The target is a DUF1569 domain-containing protein from Neolewinella.

Target sequence: MYPSIFDTATTEAMLTRLEGISADTTPQWGKMNAGQMLAHLNVAYDITNGKLPVSYNPFMRLMLKMFVKKIVVGSKPYAKNGQTAPVFIIEGDRDFATEKAKLIANMNAVEAEGAAAYEGRVSPSFGKMSSQEWSNQFWKHMDHHFTQFGV

Starting binder: QEEEDEDEEIEELIKEFRKTAEAFLKYYKENGDPMAEIVEKFLKALDKNPKEFVKSMLRKTAHYIF

Modelled complex:
């Protein structure tokens, strides 16, 4: 079972890991630099809160729900050398300090909103999700890329 | 035990995908939507080897990171 992103202890643990990453930290795999990786993580929050609109035709949503959702919200960790969905691809340089501050704000906002605000909230990709499924999605995504950067 | 649960899950995915994709195909054909061709290709792949189709889709998406 994964830690809940709604718990203060989880936020503090993730912030401690984030403090181990600097603008010049290099990844153990993949091609993103640290600023791009943080921007990449922030995309998931922008999609969830509606700042980045995403829509799929009904058949594509079916495919995502049937074949992708379990990998994203389930109990198994992500594969190291997976492909990135187009909306998550970061083009160009990103300012590390800006993206770090945004990620900290996003983590704090999710904790402050709490599990009840997420229970049944609609994902553009996967439809209605439980608060546990939301927590697994965000925790696994962040854990994967923090591990990618050695923390 | 784990293999038996995985095989049962695969069989359920085959049934759900076929049922739902066939409904989408009917809808898209009736509306002249070019998505009909894409759905038809997926159904043909499913019919050729149902278990391998589902396993292949799961493997492809297991490498799908954010």

All structures and changes in binding described here are computational predictions, and none has been observed in an experiment.

The first step makes the replacements F17Y, F24V and Y28R in the binder's first helix, and the variant is predicted to bind worse. All three original rings touch target F59, and F17 also reaches target M63, M66 and F67. Adding a hydroxyl and a charge beside this nonpolar surface, while shrinking residue 24, may suit it poorly, but the variant cannot be placed reliably. The starting design remains the parent, the sequence on which the next replacements are made.

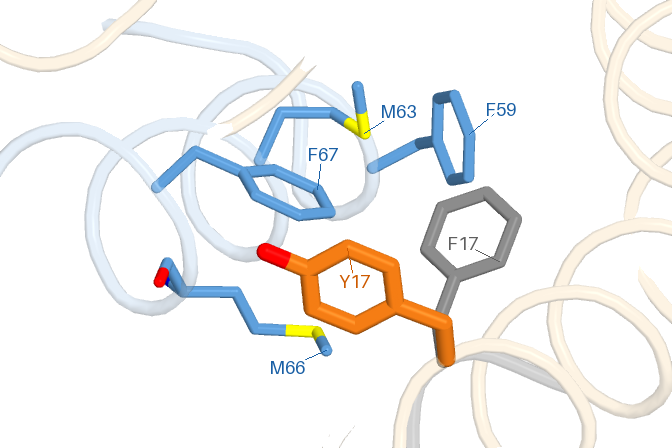
F17Y near target F59, M63, M66 and F67, with the variant laid onto the parent's pose (old side chain gray, new one orange, target residues blue). These views use one predicted model apiece and draw its polar contacts as dashes; the discussion ignores those that don't recur across predictions.

E9S, also in the first helix, is predicted to be neutral. The glutamate forms a salt bridge with target K70, whereas the short serine makes no lasting contact. The charge pair seems to contribute little, perhaps because water competes for both partners. The parent is unchanged.

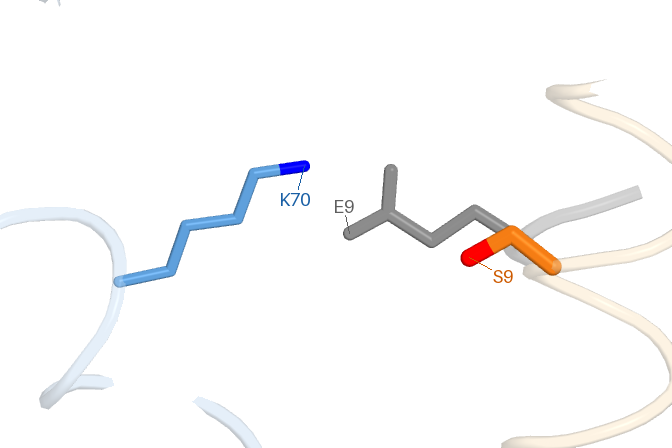
E9S beside target K70.

With I65L and F66P in the binder's C-terminal loop, the design ranks about the same. The leucine trades target Y78 and G82 for I71, keeping a backbone hydrogen bond to target A85 but losing one to Q83. The proline gives up backbone bonds to target H40 and H141, yet still lies against V72, F88 and H141 and adds Y78. Gains and losses may cancel, and the pair is not retained.

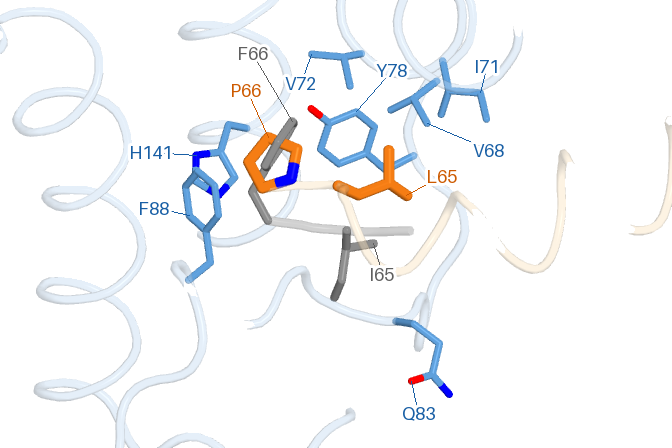
F66P and I65L among target V68, I71, V72, Y78, Q83, F88 and H141.

A21E, M57Q and I65V together are predicted to be deleterious. In the parent, A21 grazes target F59 and L62, M57 in the third helix rests on target F67, and I65 meets target Y78 and G82. Polar groups beside the hydrophobic residues are a plausible cause, although the variant's pose is uncertain and no single replacement can be blamed. All are discarded.

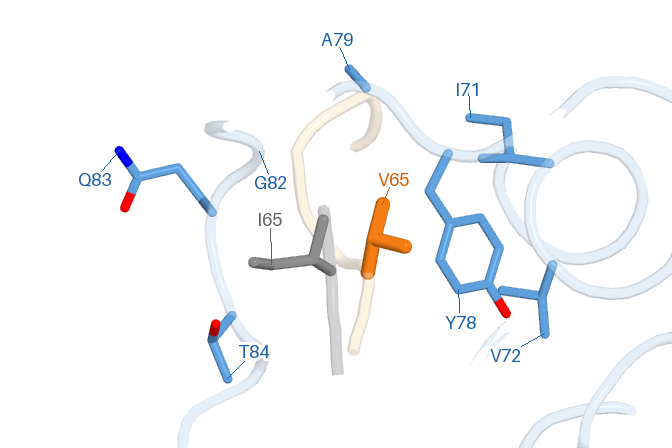
I65V near target I71, V72, Y78, A79, G82, Q83 and T84.

The next step, D5L with T61M, gives a design that is predicted to bind better. In the third helix, T61 touches target F67 and V68 and hydrogen-bonds to the F67 backbone. Methionine forfeits that bond but extends to target M63 and L64, as suits a long, flexible, nonpolar side chain. L5, in the N-terminal loop, only brushes target K70, which the aspartate does not engage. The contacts point toward M61, but the two are not tested apart. This variant becomes the parent.

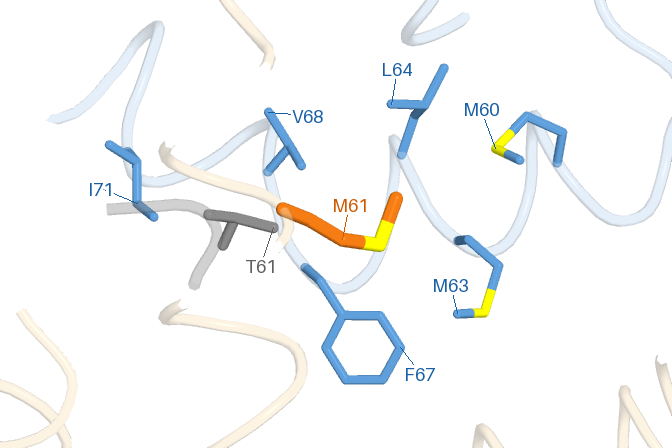
T61M with target M60, M63, L64, F67, V68 and I71.

T20E in the first helix ranks better and is carried forward. Both threonine and glutamate lie against target L62, so the contacts do not explain the gain. Glutamate is generally more favorable in a helix, and later models show E20 paired with target K65, although that salt bridge is not evident at this step.

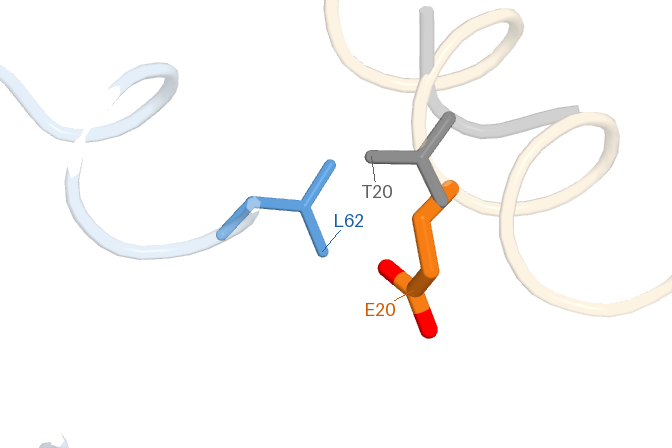
T20E beside target L62.

Combining E16I and V39M is predicted to make binding far worse. The parent's E16 rests against target M66, and V39, in the second helix, against target F59. A longer residue at 39 may crowd that ring, or a β-branched one at 16 may disturb the first helix, but no dependable complex emerges to decide between them. Neither is kept.

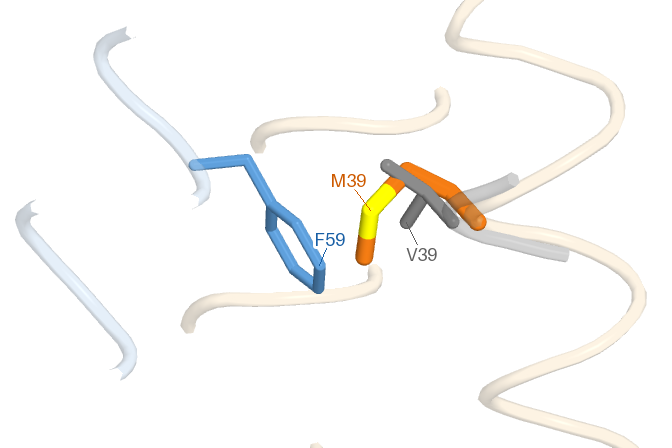
V39M near target F59, with the variant laid onto the parent's pose.

V39L, M57L and A62N also rank far worse and are dropped. Before the change, V39 touches target F59, M57 spans target M63 and F67, and A62 only skims target Q83. The variant's placement is again unreliable. Both enlargements of residue 39 accompany large losses, which suggests limited room there, though each comes with other replacements.

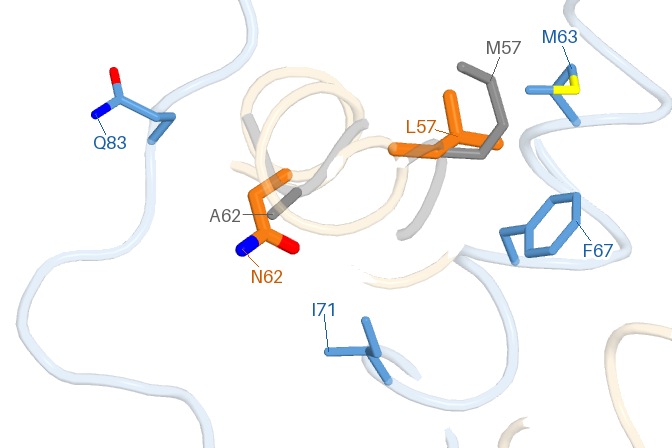
M57L and A62N near target M63, F67, I71 and Q83.

F24I is predicted to be beneficial and enters the parent. The isoleucine meets the same target residues as the ring, P58, F59 and L62. Nearby, binder F17 now reaches target L62, and binder Y28 hydrogen-bonds to the backbone of target F59. A somewhat smaller hydrophobic residue may let the first helix settle more closely. The earlier valine at this position, accompanied by other changes, cannot show whether further shrinkage is tolerated.

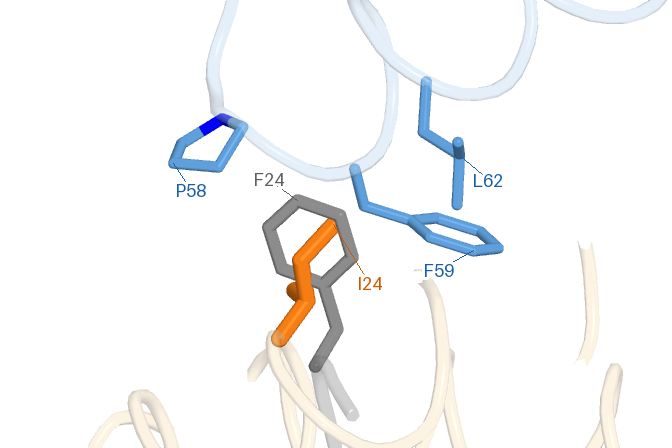
F24I against target P58, F59 and L62.

For F17L, the prediction is essentially no change in binding. Leucine keeps target L62, M66 and F67 but loses F59 and M63. Elsewhere, binder I38 meets target F59 and binder E16 pairs with target K65, while the salt bridge from binder E9 is lost and binder M57 and M61 leave target M63. These shifts may balance, so the ring seems dispensable here. The parent keeps F17.

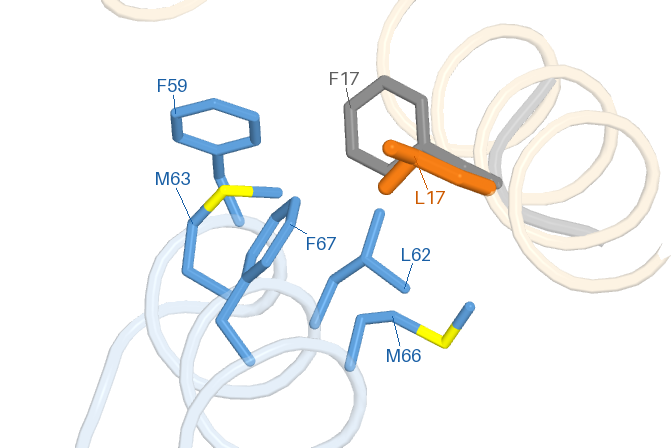
F17L among target F59, L62, M63, M66 and F67.

When F17L is joined by L13A and F42L, the variant is predicted to bind far worse and is set aside. L17 makes the same contacts as before, and L42, in the second helix, retains target F59 and M63. Alanine at 13, however, hardly reaches target M66, which the leucine covers. Since F17L alone is neutral, the loss involves the other replacements or the combination. Shrinking three hydrophobic side chains at once may leave the interface, or the binder's own core, underfilled.

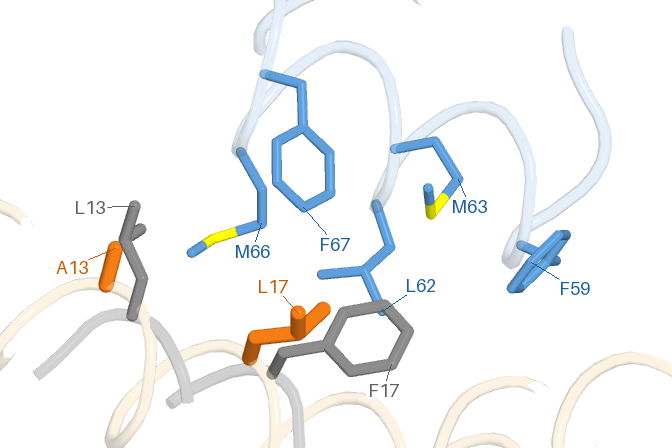
F17L and L13A near target F59, L62, M63, M66 and F67.

F42H ranks level with the parent and is not adopted. The histidine ring meets target F59 and M63 just as the phenylalanine does, while binder L13 gains target F67 and binder I38 gains target F59. The site evidently accepts a smaller, more polar ring.

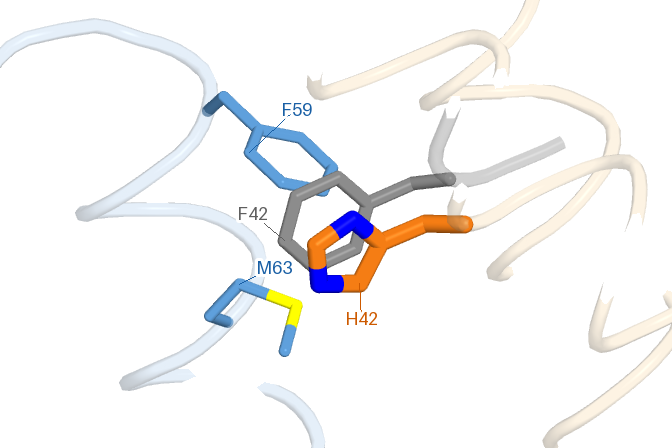
F42H against target F59 and M63.

E3Y, L58I and Y64N are jointly predicted to be neutral, leaving the parent as it is. In the N-terminal loop, tyrosine adds target K70 and I71 to the glutamate's contact with K76. In the third helix, residue 58 stays on target F67, and residue 64 only grazes target Q83 and A85 in either form. The added contacts bring no net gain, possibly because the loop is mobile.

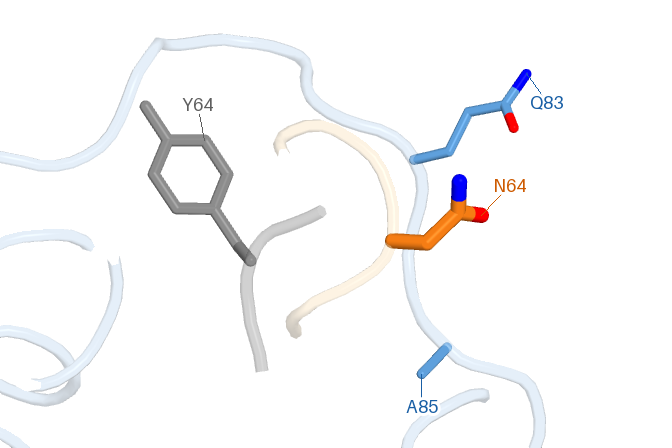
Y64N near target Q83 and A85, with the old binder laid onto the new pose.

The following step combines F42H, I65L and F66P, and the design is predicted to bind better. H42 keeps target F59 and M63. Residue 65 moves from target V72 to I71 and takes over the backbone bond to target A85 from residue 66, where proline adds target F88 to Y78 and H141. Binder H63 also gains a hydrogen bond to target Q83, and binder L13 and I38 gain the contacts seen with F42H alone. Proline may help by stiffening the tail. F42H and the loop pair are each neutral in earlier steps, the pair on an older parent, so the benefit seems to depend on context. All three are carried forward.

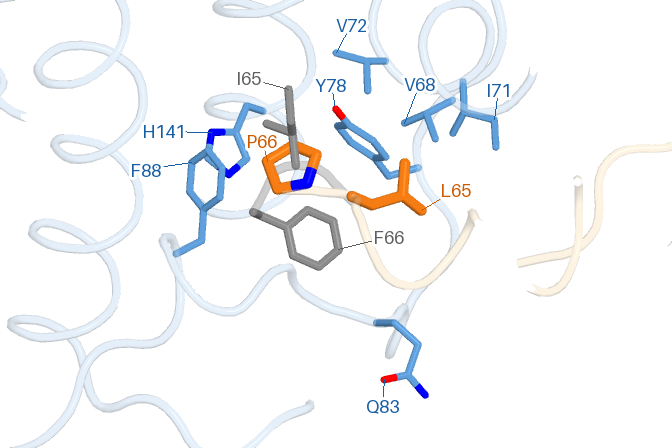
F66P and I65L with target V68, I71, V72, Y78, Q83, F88 and H141.

L13I makes no appreciable difference to predicted binding and is not kept. Both isomers touch target M66 and F67, suggesting that nonpolar bulk matters more here than the position of the branch.

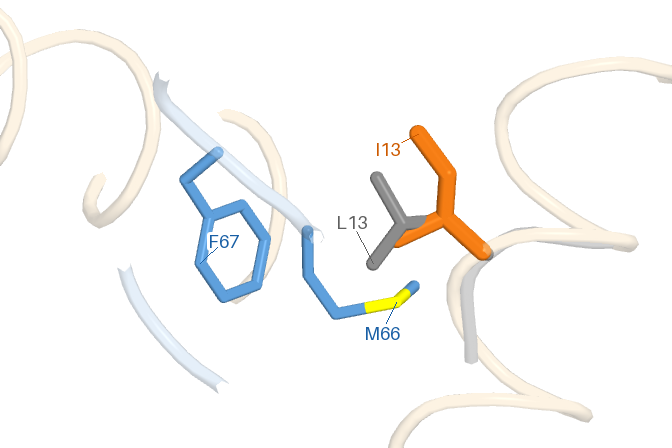
L13I beside target M66 and F67.

The pair L5H and F17I ranks worse, and the parent stands. H5 loses the leucine's slight contact with target K70, and I17 loses target L62 while keeping F59, M63, M66 and F67. Binder A21, Y28 and M35 gain contacts with target F59, R61 and P58, respectively, but binder L13 leaves target M66, and the salt bridges from binder E9 and E20 to target K70 and K65 disappear. As leucine is tolerated at 17, isoleucine's β-branch may be shifting the helix, though L5H could contribute.

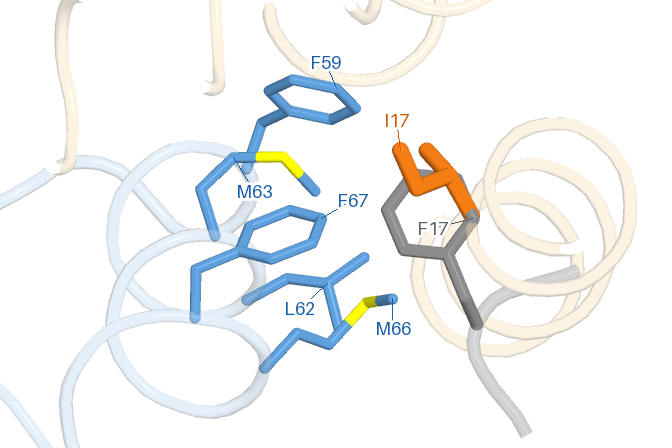
F17I among target F59, L62, M63, M66 and F67.

L13I, L58Y and H63G together are predicted to be beneficial, and the variant becomes the parent. I13 retains target M66 and F67, while the larger Y58 stretches from target F67 to I71. Glycine gives up the histidine's contact and hydrogen bond with target Q83 and instead bonds backbone to backbone with target A85, perhaps helped by its flexibility. Because L13I alone is neutral, the gain probably arises at 58, 63 or both.

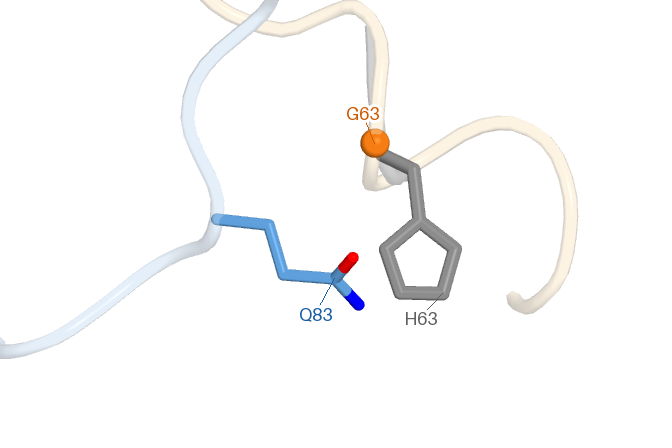
H63G near target Q83.

With E3V, E8Q and E30K, the design ranks no differently, and they are not adopted. V3 rests on target I71, where the glutamate only skirts K70, I71 and K76, but binder Q1 loses target A79. Residues 8 and 30, in the first helix, make no persistent target contact before or after, which fits the indifference to their charge.

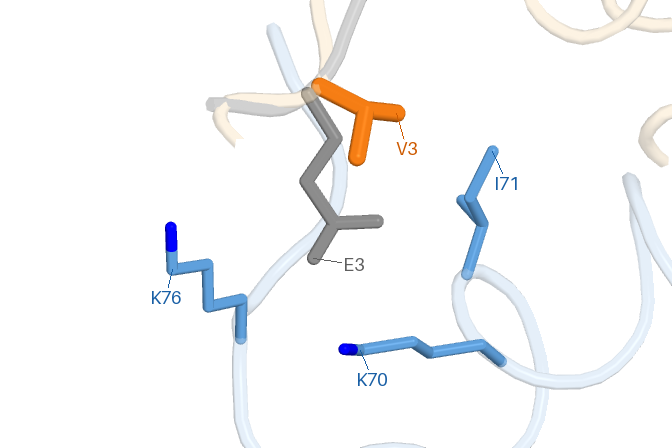
E3V near target K70, I71 and K76.

The best design overall carries D5L, L13I, T20E, F24I, F42H, L58Y, T61M, H63G, I65L and F66P. Its complex is modelled with confidence, and it is predicted to bind far better than the starting design.

Final binder: QEEELEDEEIEEIIKEFRKEAEAILKYYKENGDPMAEIVEKHLKALDKNPKEFVKSMYRKMAGYLP

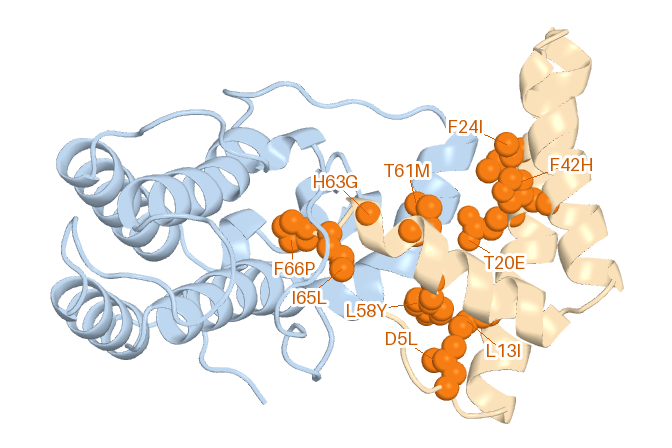
The whole final complex, with the target pale blue, the binder pale orange and the side chains that differ from the start as orange spheres.

The predictions favor a binder that covers the target's hydrophobic helical surface, from P58 to V72, with closely fitted side chains. Around target F59 and L62, this means isoleucine at binder position 24, phenylalanine or leucine at 17, a ring at 28 and 42, and valine at 39, with glutamate at 20 near target K65. Toward target M66, F67 and I71, the preferred designs have leucine or isoleucine at binder position 13, methionine at 57 and 61, and tyrosine at 58. The binder's G63, L65 and P66 supply backbone bonds to target A85 and nonpolar contact with target Y78, F88 and H141. Several of these preferences rest on grouped replacements.

The same caution applies to what the predictions disfavor: enlarging binder residue 39, putting isoleucine at 17, introducing charged or amide side chains beside target F59 and F67, and shrinking several central hydrophobic residues together. The binder's charges at 3, 8, 9 and 30 appear to matter little.